The target is TherJR_2027, a UPF0102 family protein from Eubacteriales, represented here by a sequence that may be one domain of it. Its binding site combines a pair of loop phenylalanines with a helical surface bearing charged, small polar and nonpolar side chains.

Target sequence: MSKARLELGRKGEELAAEYLQRKGFRIIKQNYRCFFGEIDIVAVDKEYLVFVEVRTKSSAKFGTHAESITSRKIQKIRRVAECFLTCFPEQVNRKMRFDFVGVNLKSDKPQIEHYAGVF

Starting sequence of the 71-residue minibinder: QIYISREDAERIFMAALRIIKALALKLLRSGKMSAEELSRIAQQIIDSLDTIMARFIRDDDDDDDRRRRRR

Here is the predicted structure of the unmutated complex.
Amino acid sequence: MSKARLELGRKGEELAAEYLQRKGFRIIKQNYRCFFGEIDIVAVDKEYLVFVEVRTKSSAKFGTHAESITSRKIQKIRRVAECFLTCFPEQVNRKMRFDFVGVNLKSDKPQIEHYAGVF
Amino acid sequence: QIYISREDAERIFMAALRIIKALALKLLRSGKMSAEELSRIAQQIIDSLDTIMARFIRDDDDDDDRRRRRR
Repeated sequence: MSKARLELGRKGEELAAEYLQRKGFRIIKQNYRCFFGEIDIVAVDKEYLVFVEVRTKSSAKFGTHAESITSRKIQKIRRVAECFLTCFPEQVNRKMRFDFVGVNLKSDKPQIEHYAGVF
Repeated sequence: QIYISREDAERIFMAALRIIKALALKLLRSGKMSAEELSRIAQQIIDSLDTIMARFIRDDDDDDDRRRRRR
């Protein structure tokens, strides 16, 4: 992966985290990885433990991001969430939620779309 | 040598997670261990299991250096 693509992804995740914090989320972990894969952001929103997938694009279109999430990707994310709860047992009383955040860096001003509870 | 599929390895890993989580919750609720201590121990167990399971997950025989196209 090129340095430019890594930097683009890292910038998008930073912007997503700032956006979620402004919405009252408390960020617990970024770039959590386990045997099953990785999740970009783990956060708390009220009674929810929220697992967030971030997609960063320099293109103009976001509307299809949620449509491209496959059942295999969903299963992987759920298994990563189980790893997280095993390692952070104090979070077990929260309801799990899975969110998607799209970050478009095409324009001078970043555009962020947040889809809560996509599965 | 014994080899298992990635899917079977995932099933075993999920079963281990359930056991570790149940024990961690019991110890947390008892007050005998802090959440930080339990998190470190759980992570150590999970890392060890990951290492062990990797030895049993193969698409090919032994020293064959073939990499799966889906890897």

Every structure and binding outcome described here comes from prediction, and none from measurement. The binder's first helix runs from target F35 and F36, past R79, E82 and T86, to P89 and V92. Its second helix meets target E90, C87, T86 and F35. Each step mutates the template, the best design so far, and is compared with it. The starting design is the first template.

The first step, L25->Q + A35->N, gives a poorer predicted binder. Binder L25 rests against target P89 and V92, whereas glutamine reaches only V92. Asparagine keeps the contact of binder A35 with target E90, but binder A42 loses target C87. A polar amide may suit the nonpolar patch less well than leucine, although either mutation could be responsible.

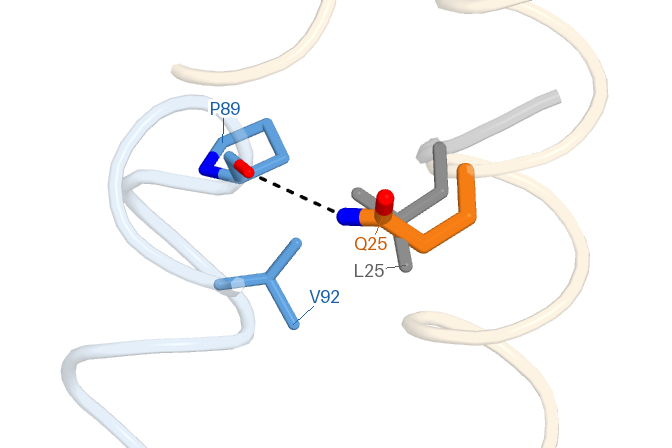
Binder L25->Q beside target P89 and V92, with the old side chain in gray, the new in orange and target residues in blue. In every panel, a dashed line is a polar contact in that particular model; some don't hold up in repeat predictions, and the text doesn't count them.

A35->P is predicted to be neutral, and the template is unchanged. Proline, like alanine, lies against target E90. It is compact and often accommodated near the start of a helix, which may explain the tolerance.

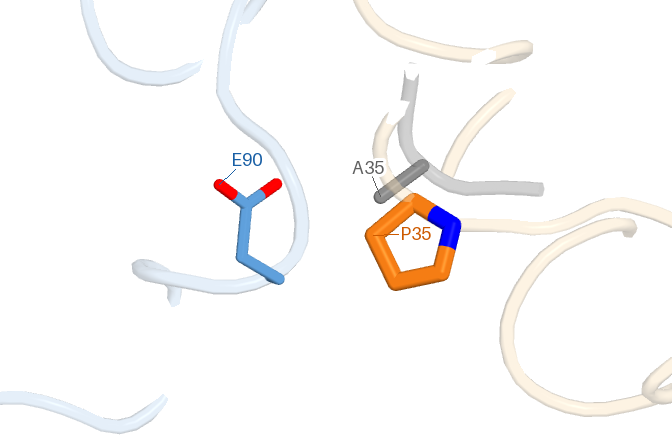
Binder A35->P next to target E90.

With E10->M + A42->S, predicted affinity falls. Binder E10 lies against target F35 and F36 and forms a salt bridge with R79. Methionine touches all of them but has no charge to pair with the arginine. Serine only grazes target T86 and C87, and binder R6 loses its hold on target F35. The missing salt bridge is a plausible cause, though this step does not isolate it.

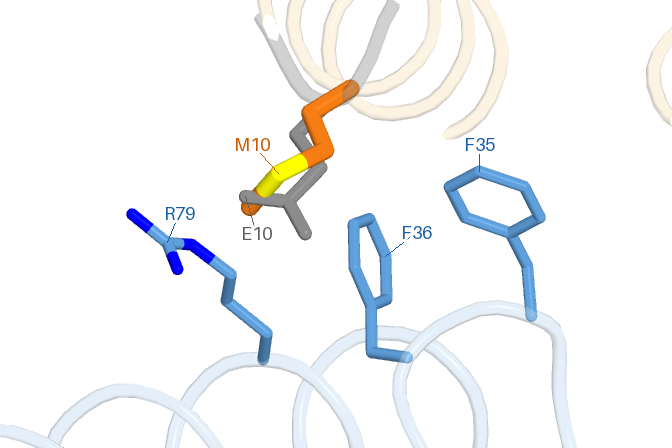
Binder E10->M among target F35, F36 and R79.

E10->K + L17->A is predicted to be severely damaging. Lysine still meets the target's phenylalanines, but replaces the salt bridge with a positive charge near target R79. Binder L17 covers target E82, C83 and T86, whereas alanine offers only a backbone hydrogen bond to T86. Binder R6 again leaves target F35. Charge reversal and lost packing could both contribute.

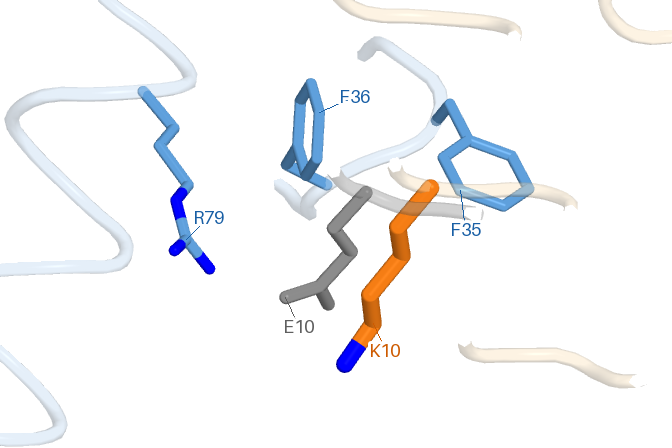
Binder E10->K with target F35, F36 and R79.

Predicted affinity falls sharply with S39->F + Q43->I. In the template, binder S39 hydrogen-bonds to the backbone of target C87, and binder Q43 leans on the same cysteine. The mutant cannot be placed reliably on the target, so its contacts are unknown. Two hydrophobic replacements, one much bulkier, may fit poorly at this close, polar approach.

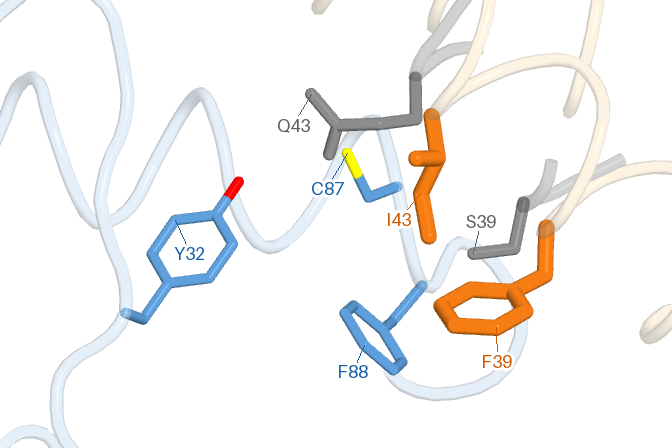
Binder S39->F + Q43->I near target Y32, C87 and F88.

S39->I + I46->Y yields a far poorer predicted binder. Isoleucine cannot supply the serine's hydrogen bond, and a large aromatic ring replaces binder I46, which sits against target T86. The binding arrangement is again uncertain. Crowding along the binder's second helix is a reasonable guess, but neither mutation can be singled out.

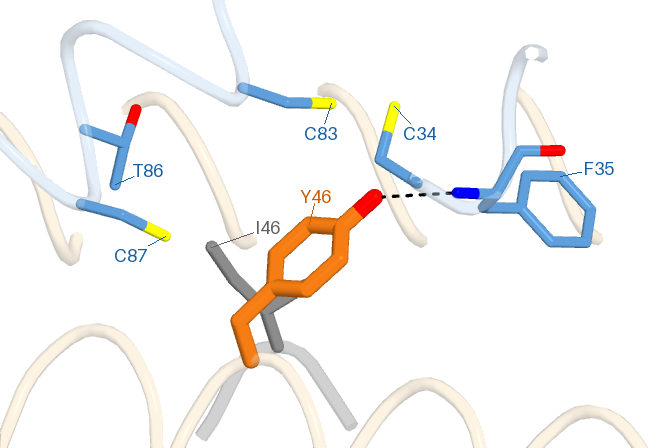
Binder I46->Y near target C34, F35, C83, T86 and C87.

M14->F is predicted to be deleterious. Phenylalanine retains the methionine's partners, target F36, R79 and E82, and binder L17 now also reaches F36. The contacts therefore do not explain the decline, though a flexible chain may fit between these residues better than a rigid ring.

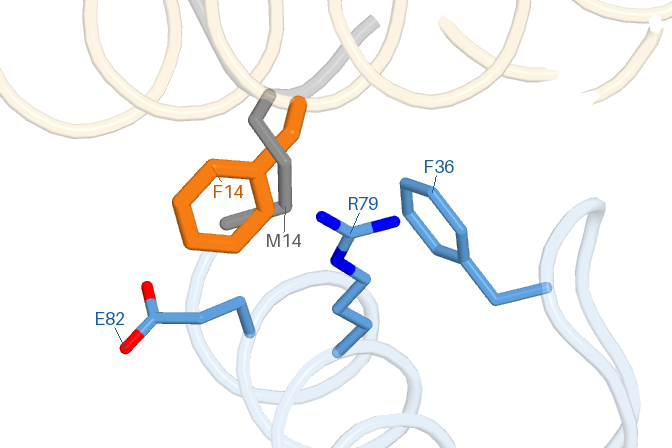
Binder M14->F with target F36, R79 and E82.

A9->V lowers predicted affinity. Binder A9 hardly reaches target F35, while valine makes firm contact with it. The added contact does not account for the result. Valine's β-branched side chain is less suited to a helix than alanine, which might outweigh the extra packing.

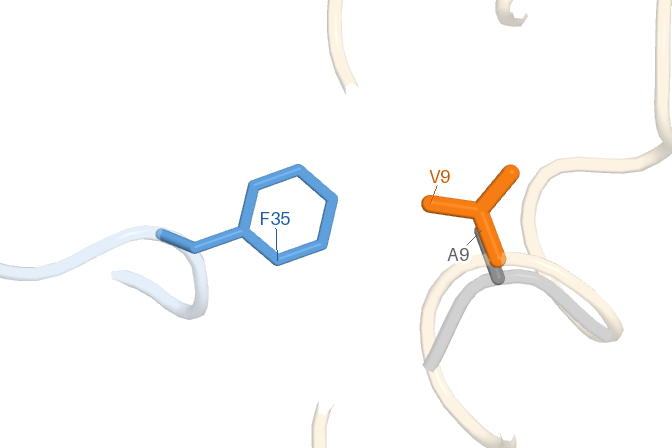
Binder A9->V beside target F35.

The combination M14->L + L25->G is predicted to be harmful. Leucine at binder position 14 keeps target F36 but no longer reaches R79 or E82. Glycine gives up target P89 and V92 and tends to loosen a helix. Both positions lose packing, so their contributions cannot be separated.

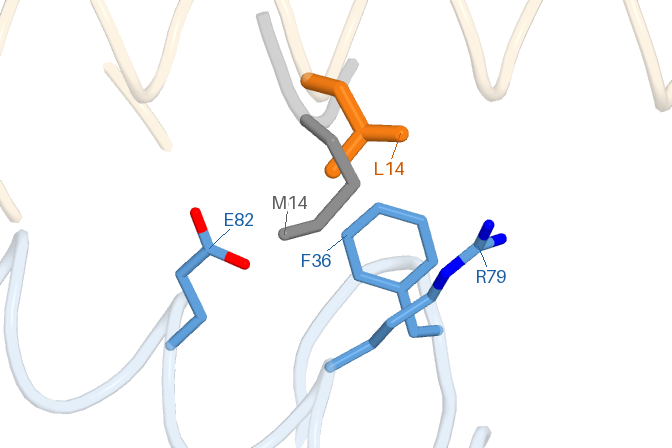
Binder M14->L with target F36, R79 and E82.

On its own, A42->S is predicted to be harmless, leaving the template as it is. Serine preserves the alanine's contact with target C87, touches T86 and hydrogen-bonds to its backbone. The new bond may merely repay the cost of removing water from the hydroxyl. This result points to E10->M as the likelier cause of the decline when the two were combined.

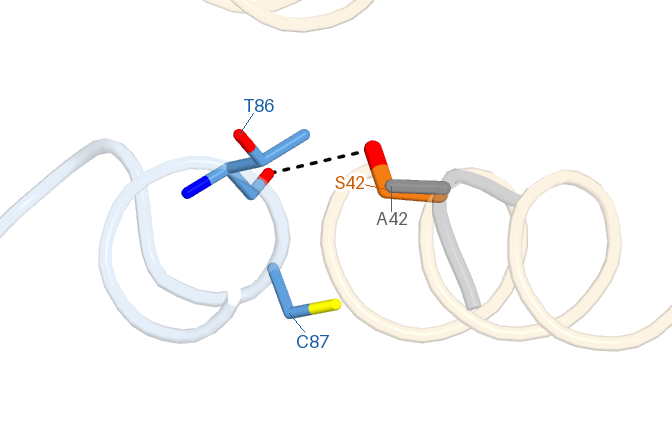
Binder A42->S against target T86 and C87.

R6->N makes a poorer predicted binder. Binder R6 lies along target F35 and hydrogen-bonds to its backbone, while asparagine has no lasting contact with the target. The shorter side chain presumably lacks the reach for either interaction.

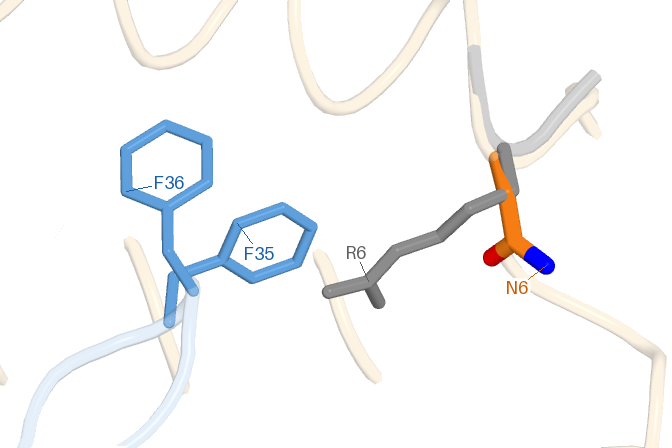
Binder R6->N near target F35 and F36.

S39->P is predicted to be strongly deleterious. Proline touches target C87 and F88 but cannot donate the hydrogen bond to the C87 backbone. Nearby contacts shift: binder L38 meets target P89 and binder Q43 hydrogen-bonds to target Y32, while binder A24 and A35 lose target P89 and E90, respectively. Every replacement tried at binder position 39 removes the hydroxyl, suggesting that it matters, although proline may also distort the helix.

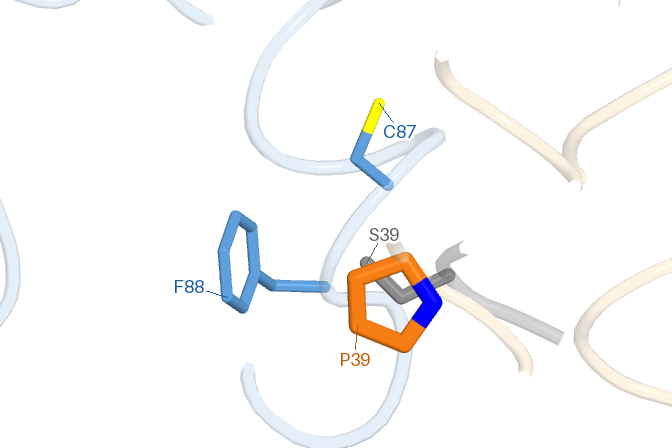
Binder S39->P beside target C87 and F88.

With E10->L, predicted affinity falls steeply. Leucine still rests on target F35 and F36, and binder L17 gains F36, but the salt bridge to target R79 is gone. Methionine, lysine and leucine all keep the aromatic contacts and all appear in poorer predicted binders, so the negative charge seems to be what this position needs.

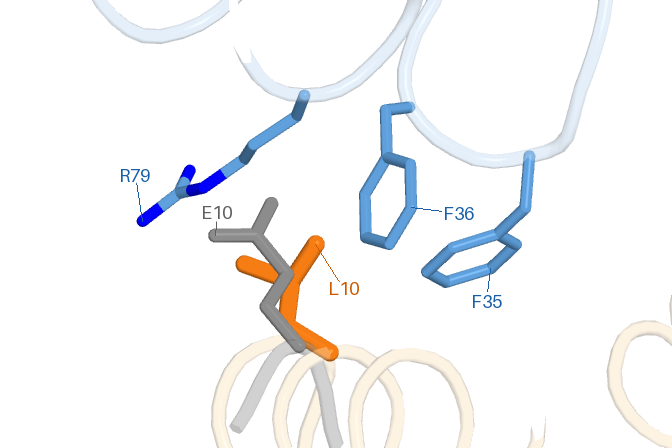
Binder E10->L with target F35, F36 and R79.

A35->M is predicted to be damaging. Methionine keeps target E90 and extends to P89, but binder A24, L25 and L28 all lose that proline. The longer side chain appears to displace the first helix from its packing site, a problem not seen with the compact proline at this binder position.

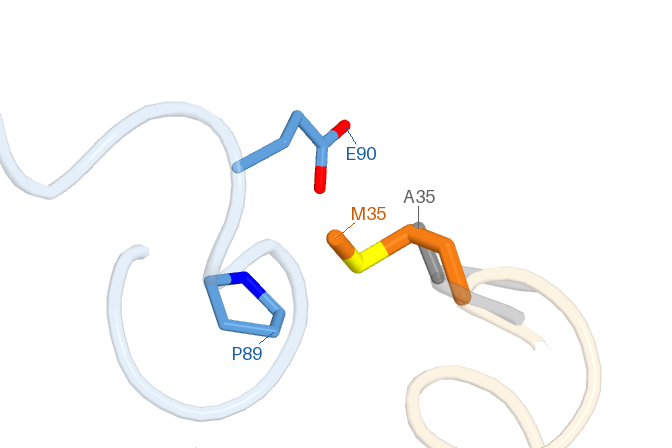
Binder A35->M against target P89 and E90.

L23->E is predicted to be advantageous, and this design becomes the template. Neither leucine nor glutamate at this binder position makes steady contact with the target. Binder L17 gains target F36, but it also does so in poorer variants, so the contacts offer little explanation. Glutamate may favor the binder's own fold, perhaps by replacing an exposed hydrophobic group.

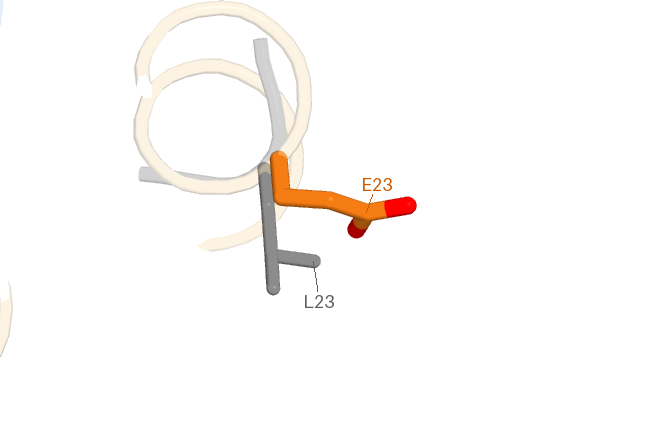
Binder L23->E, with no target residue close enough to be drawn.

On the template carrying E23, I46->V + D61->E raises predicted affinity, and both mutations are retained. The smaller valine contacts target C87, where isoleucine contacted T86. Binder loop position 61 stays clear of the target with either acid, while binder R66 gains a hydrogen bond to the backbone of target F35. A closer fit of the second helix or a repositioned tail could explain the gain, and neither mutation is tested alone.

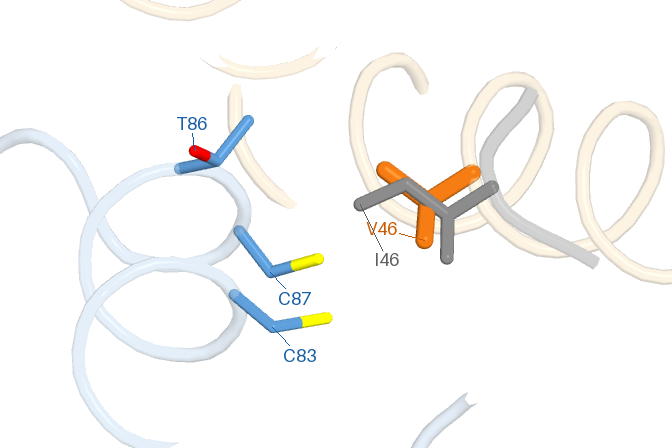
Binder I46->V near target C83, T86 and C87.

The best design is thus L23->E + I46->V + D61->E, a better predicted binder than the starting design, with a confidently modelled interface. It preserves most of the original contacts and also engages its charged tail. Binder D63 and D65 form salt bridges with target K76, R66 lies against target F35, and R69 meets target R33 and E38.

Final sequence: QIYISREDAERIFMAALRIIKAEALKLLRSGKMSAEELSRIAQQIVDSLDTIMARFIRDDEDDDDRRRRRR

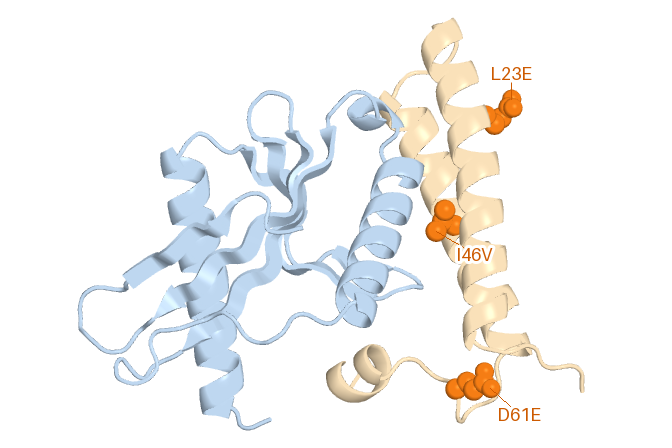
The final complex, with the target in pale blue, the binder in pale orange and side chains that differ from the start as orange spheres.

For this target, the predictions favor a binder that covers F35 and F36 while meeting the polar groups around them. Binder position 6 suits a long hydrogen-bond donor such as arginine, position 10 an acid facing target R79, and position 14 a flexible methionine. Binder F13, L17, I20, L25 and L28 provide nonpolar cover from the phenylalanines to target P89 and V92, and binder K21 pairs with target E82, though none of these is tested in isolation. Along target T86, C87 and E90, compact side chains are favored: serine at binder position 39, alanine or proline at 35, alanine or serine at 42, and possibly valine at 46. Away from the interface, glutamate is preferred to leucine at binder position 23. The changes to avoid are removing the charge at binder position 10 or the hydroxyl at 39, shortening R6, and adding bulk at 9, 14 or 35, where keeping or adding contacts still leaves predicted affinity lower.